The starting design was a 112-residue nanobody that sat against an acyl carrier protein from Streptomyces, leaning mainly on its CDR2. All the structures and binding effects described here were computed, and none was measured.

The target: MSQDTTVRAAGTGDDASSGAIVTDVMVTITGLPPEVCARPTAALANDLGVDSLQLLEIVETLQGRLGIVVADEVTARVRSVADLQDAVARLMAPAS

The starting nanobody: EVQLVESGGGLVQAGGSLRLSCVASGITLSGRVLAWYRQPPGNERDWVATIRKEFTYYADSVKGRFTVSRDNAKNTLYLQMNSLEPEDTATYYCWDNQEGIWGQGTLVTVSS

Predicted starting complex, target first:
Amino acid sequence: MSQDTTVRAAGTGDDASSGAIVTDVMVTITGLPPEVCARPTAALANDLGVDSLQLLEIVETLQGRLGIVVADEVTARVRSVADLQDAVARLMAPAS
Amino acid sequence: EVQLVESGGGLVQAGGSLRLSCVASGITLSGRVLAWYRQPPGNERDWVATIRKEFTYYADSVKGRFTVSRDNAKNTLYLQMNSLEPEDTATYYCWDNQEGIWGQGTLVTVSS
Repeated sequence: MSQDTTVRAAGTGDDASSGAIVTDVMVTITGLPPEVCARPTAALANDLGVDSLQLLEIVETLQGRLGIVVADEVTARVRSVADLQDAVARLMAPAS
Repeated sequence: EVQLVESGGGLVQAGGSLRLSCVASGITLSGRVLAWYRQPPGNERDWVATIRKEFTYYADSVKGRFTVSRDNAKNTLYLQMNSLEPEDTATYYCWDNQEGIWGQGTLVTVSS
């Protein structure tokens, strides 16, 4: 593959780094270490103490950093780190 | 004049226990995200434990052996370390997320 594909993959490494970006945003907003924020099974409210205001801050920050729009219905169903990671990954995937 | 001062380090045999303290001055620890980190000799600083609200979090290497806690009345953060192993040898630092400040560290040496 060409170097342009490699550069695009590195520049669009959002799937490989979209999980990293989700983790970084959560670290910034919660103050928790990345090792905790990256645990897929952690419940946002019950394990990480993320309240609804913090969840909205996380979602707004992700929308800005990734150029995505997260519908209110999607935000309302997010309960775990994995839910958030999956929602972001779906929004970053090419349309099918 | 915000300070975090760690104490309680020392030399201990493998299998032993120590309790580290971190006393804050110039800030109130209540309501903050507080953590313990450690720096083994010649290595980078590693995360050990965090306390936020009523939640506690631990690195896999210390889970089940270490307990982080806070006494708001004494403005003190604690790390209870049980079943110590030689790989726990490090300088231990407390950290306050809000101010982004570290203590000076307390050395823990675990002999085999």

Residues are numbered straight along each chain, without an antibody numbering scheme. In CDR2, R52 lay against target L32 and hydrogen-bonded to target Q54 and the backbone of L48 and G49. Nanobody F55 covered target N46, D47 and G49, while Y57 rested on target L32, V36 and D47 and bonded to the D47 backbone. The backbone of nanobody Y58 bonded to target R39, and T50 touched target P33. Outside CDR2, framework W47 covered target P33, E35 and V36, and N97 in CDR3 met target G31. This was our first baseline.

The first mutant combined R52→Y, F55→R and Y57→F, and computed binding went down. It had no reliable pose, so its contacts were unknown. Tyrosine could hardly reproduce arginine's spread of hydrogen bonds, but any of the three mutations might have been responsible.

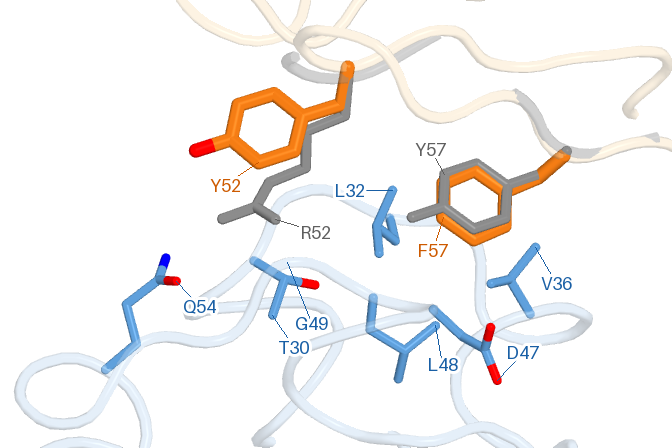
R52→Y and Y57→F, overlaid on the baseline pose near target L32, V36 and Q54, with old side chains gray, new ones orange and target residues blue. Dashes in these pictures mark polar contacts in a single prediction; the text follows the consensus of the predictions, so the two can differ.

V33→P, in CDR1, was predicted to be harmful. Valine had only grazed target T30 and G31, and the mutant could not be placed with confidence. So faint a contact explained little; proline may have distorted the CDR1 backbone.

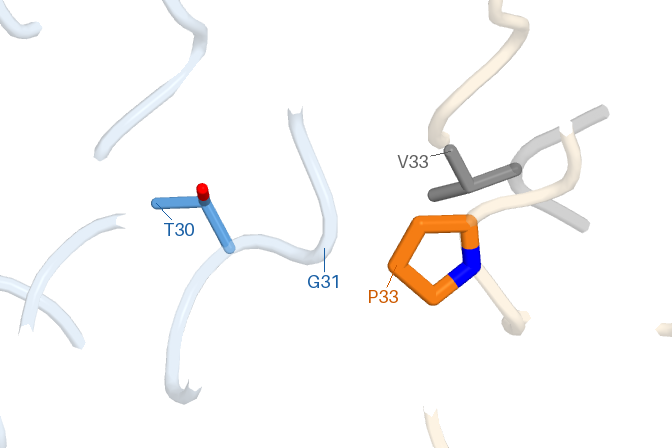
V33→P beside target T30 and G31.

With Y57→W alone, we got a poorer predicted binder, again without a dependable pose. Tyrosine had fitted against target L32, V36 and D47, and tryptophan's larger double ring perhaps suited that space less well.

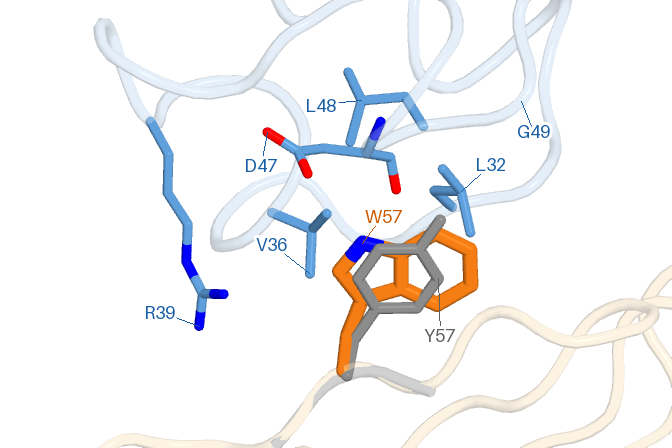
Y57→W, overlaid on the baseline pose near target L32, V36 and D47.

Computed binding also fell for F55→L, Y57→R and N97→D together. No convincing pose emerged. The mutant removed both rings around target D47 and put charges where there had been contacts with target L32, V36 and G31, but these effects could not be separated.

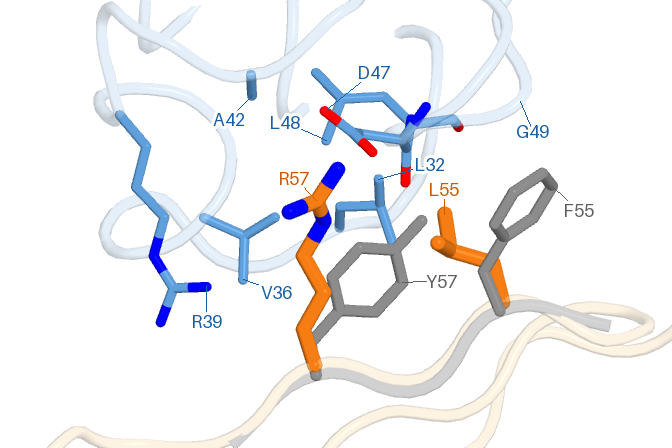
Y57→R and F55→L, overlaid on the baseline pose near target L32, V36, D47 and G49.

The pair Y57→E and Y58→N was predicted to be harmful, and left the pose uncertain. Position 58 had bonded to target R39 through its backbone, which asparagine could also supply. Suspicion therefore fell on the glutamate, an acid in place of a ring that had faced greasy residues and the target's own acidic D47.

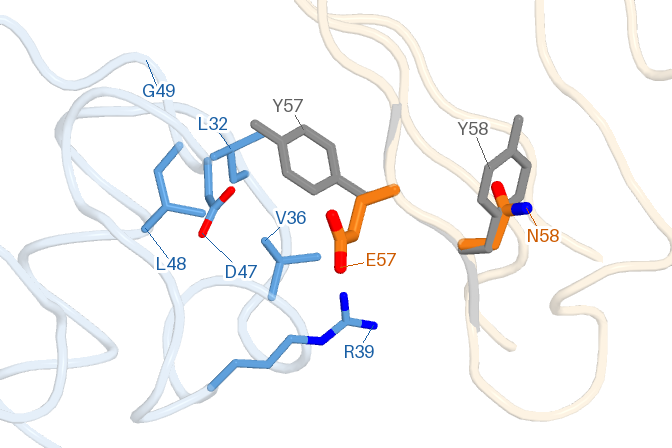
Y57→E and Y58→N, overlaid on the baseline pose near target V36, R39 and D47.

T50→L, R52→T and Y57→W made a poorer predicted binder with no trustworthy pose. Leucine added bulk beside target P33, and threonine was probably too short for arginine's bonds. The tryptophan, though, had already been unfavorable by itself.

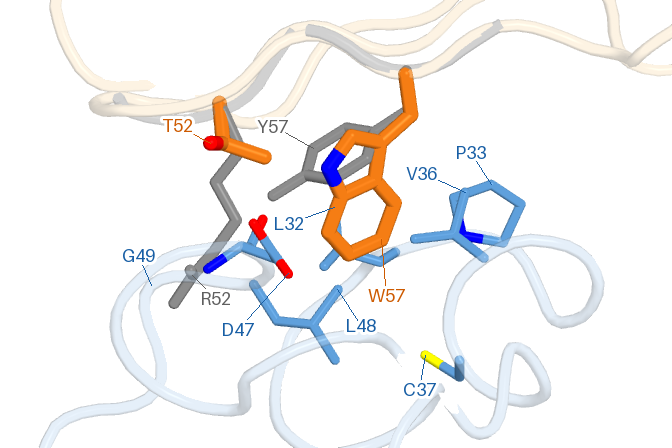
Y57→W and R52→T, overlaid on the baseline pose near target L32, V36 and L48.

Next came Y57→F with Y58→V, and computed binding went up. F57 gave up the hydrogen bond to target D47, but stayed on target L32 and V36 and reached L48. V58 kept the backbone bond to target R39. Nanobody F55 also picked up target L48, while N97 left target G31. A purely hydrophobic ring plausibly suited this cluster of leucines and valine, though neither mutation was tested alone. Both entered the baseline.

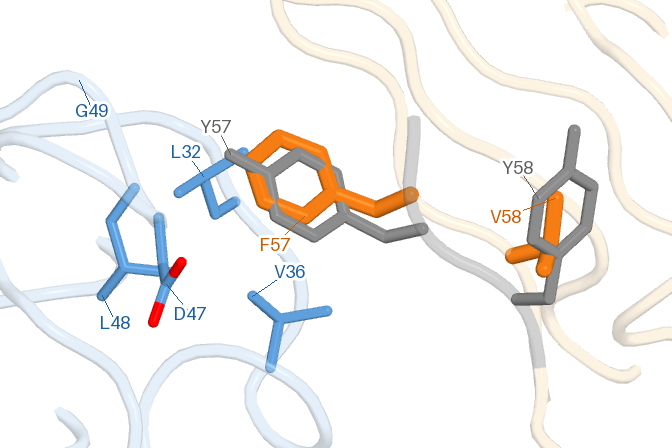
Y57→F and Y58→V near target L32, V36, D47 and L48.

V33→T was predicted to be helpful, and it was carried forward. Threonine kept valine's contact with target G31 and added a hydrogen bond to the backbone of target T30. Nanobody N97 returned to target G31, although T50, F55 and V58 lost their contacts with target P33, L48 and R39, respectively. Threonine is about valine's size, so its hydroxyl was the likely advantage beside this exposed backbone.

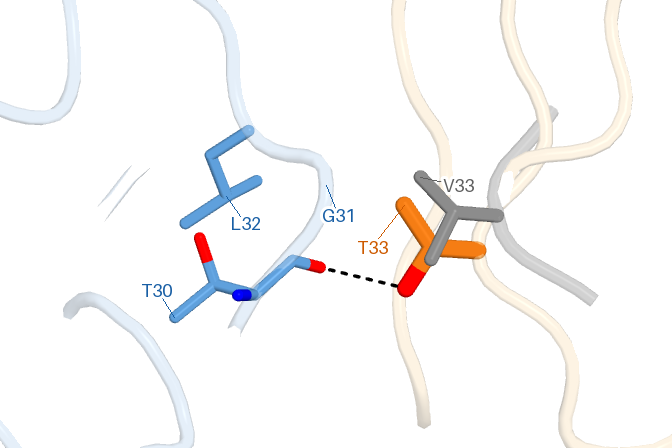
V33→T beside target T30, G31 and L32.

F55→L, on its own, gave a better predicted binder and became the baseline. The ring had spread over target N46, D47 and G49, whereas leucine settled against target L48. A compact hydrophobic partner may have been worth more than a broad, mostly polar one. The same mutation had been in an unfavorable triple mutant, a reminder that a group's result says little about each member.

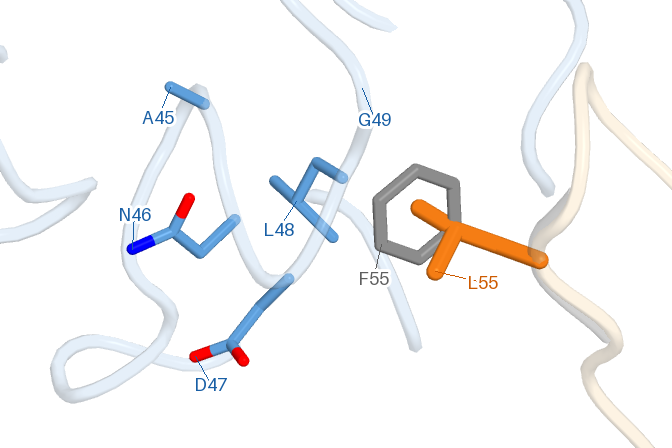
F55→L near target N46, D47, L48 and G49.

With the reversal T33→V, computed binding dropped sharply. Valine still touched target G31 but could not bond to the T30 backbone. Nanobody K53 also lost its packing on target G49, and W95 its contact with target G31, while T50 regained target P33. This strengthened the case for a hydroxyl at 33.

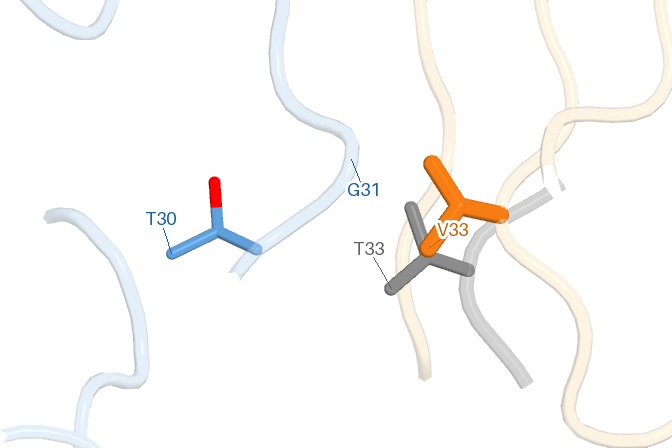
T33→V beside target T30 and G31.

F57→I was predicted to be very harmful, and the mutant found no credible pose. Phenylalanine had spanned target L32, V36 and L48. Isoleucine is just as greasy, but it is shorter and branched, so shape seemed to matter too.

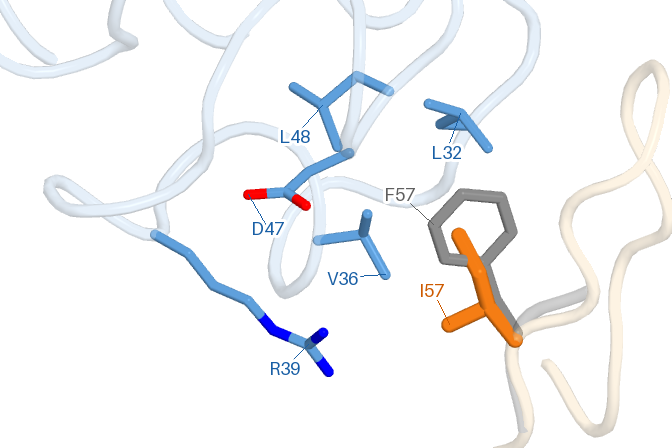
F57→I, overlaid on the baseline pose near target L32, V36 and L48.

Combining T33→I, R52→K and F57→M produced a far poorer predicted binder, whose pose was unresolved. The hydroxyl at 33 and the ring at 57 were both gone. By now R52 bonded to the backbone of target T30 as well as L48 and G49, and to Q54. Lysine kept the charge but lacked arginine's broad array of donors. Each loss could have contributed.

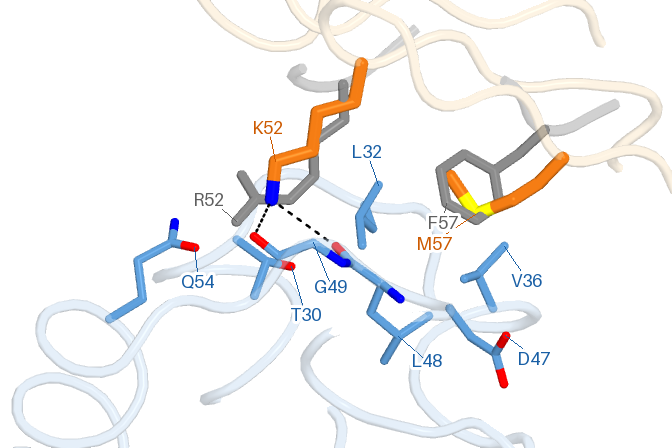
R52→K and F57→M near target T30, L32, V36, L48 and Q54.

For T50→A with F57→W, computed binding went down a long way. Alanine brushed target L32 and P33 as threonine had, and tryptophan met the same target L32, V36 and L48 as phenylalanine. Nanobody T33 gained target L32, and W95 lost target G31. These shifts hardly explained so large a fall, although it echoed the earlier result for tryptophan at 57.

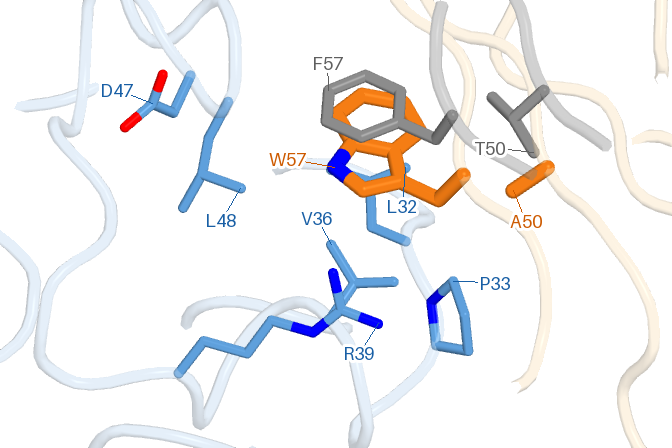
F57→W and T50→A near target L32, P33, V36 and L48.

The F57→L mutant was a much poorer predicted binder. Where the ring had rested on target L32, V36 and L48, leucine merely skimmed L32 and D47, and nanobody K53 lost its packing on target G49. Leucine apparently could not fill the space.

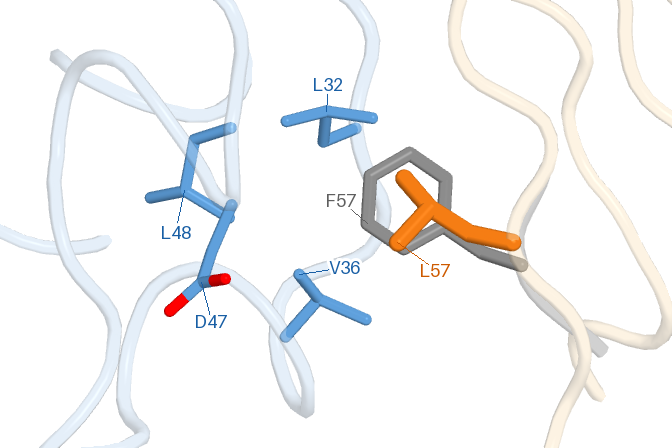
F57→L near target L32, V36, D47 and L48.

T33→Q together with K53→S was predicted to be strongly harmful, with no pose we could rely on. K53, in CDR2, had lain on target G49, bonded to its backbone and to Q54, and formed a salt bridge with target D51. Serine probably lacked the reach for this, and glutamine may have been too long for threonine's place by target T30.

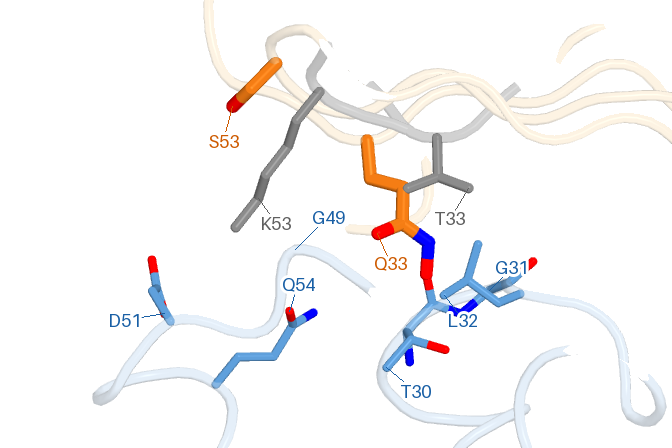
T33→Q and K53→S near target T30, G31, G49, D51 and Q54.

With L34→V, K53→Y and N97→Y, computed binding rose, and this mutant became the baseline. Nanobody position 34 had no steady target contact before or after. Y53 kept the contact with target G49 and the bond to Q54, while giving up the G49 backbone bond and the D51 salt bridge. N97 had touched only target G31, but Y97 lay across target T28, T30 and G31 and bonded to the backbone of T28 and I29. That wider footing at a helix end was a plausible source of the gain, though it was not isolated. Nanobody T33 lost its bond to target T30, so that bond was evidently dispensable in this setting.

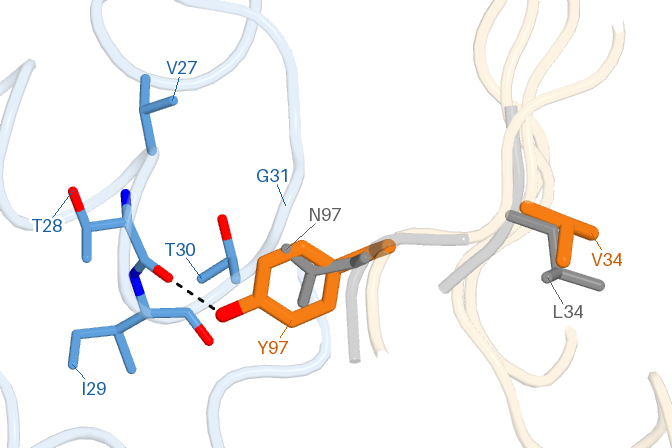
N97→Y and L34→V, with target T28, I29, T30 and G31.

That mutant was the best overall, a far better predicted binder than the start, with a confidently modelled interface. It carried V33→T, L34→V, K53→Y, F55→L, Y57→F, Y58→V and N97→Y.

Its sequence: EVQLVESGGGLVQAGGSLRLSCVASGITLSGRTVAWYRQPPGNERDWVATIRYELTFVADSVKGRFTVSRDNAKNTLYLQMNSLEPEDTATYYCWDYQEGIWGQGTLVTVSS

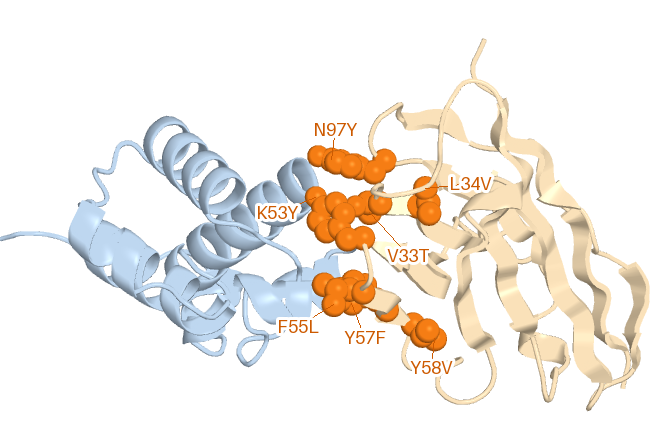
The final complex, with the target pale blue, the nanobody pale orange and the side chains that differ from the start as orange spheres.

So what did this target want? The predictions favored hydrophobic cover for its L32, V36 and L48, supplied by phenylalanine at nanobody position 57 and leucine at 55. They also favored polar partners for the target backbone: a small hydroxyl-bearing threonine at 33 and, in combination, tyrosine at 97. Nanobody R52 bonded to the target's T30, L48 and G49 backbone and to Q54, and every mutant that replaced it fared worse, though always with other mutations present. Tyrosine at 53 served target G49 and Q54 without a salt bridge. Nanobody W47, on target P33, E35 and V36, and W95, on target G31, completed the interface but were never varied.

The clearest things to avoid, by these predictions, were tryptophan, leucine or isoleucine at nanobody position 57, and proline or valine at 33. Charged residues at 57 also looked unfavorable, though only in combined mutants.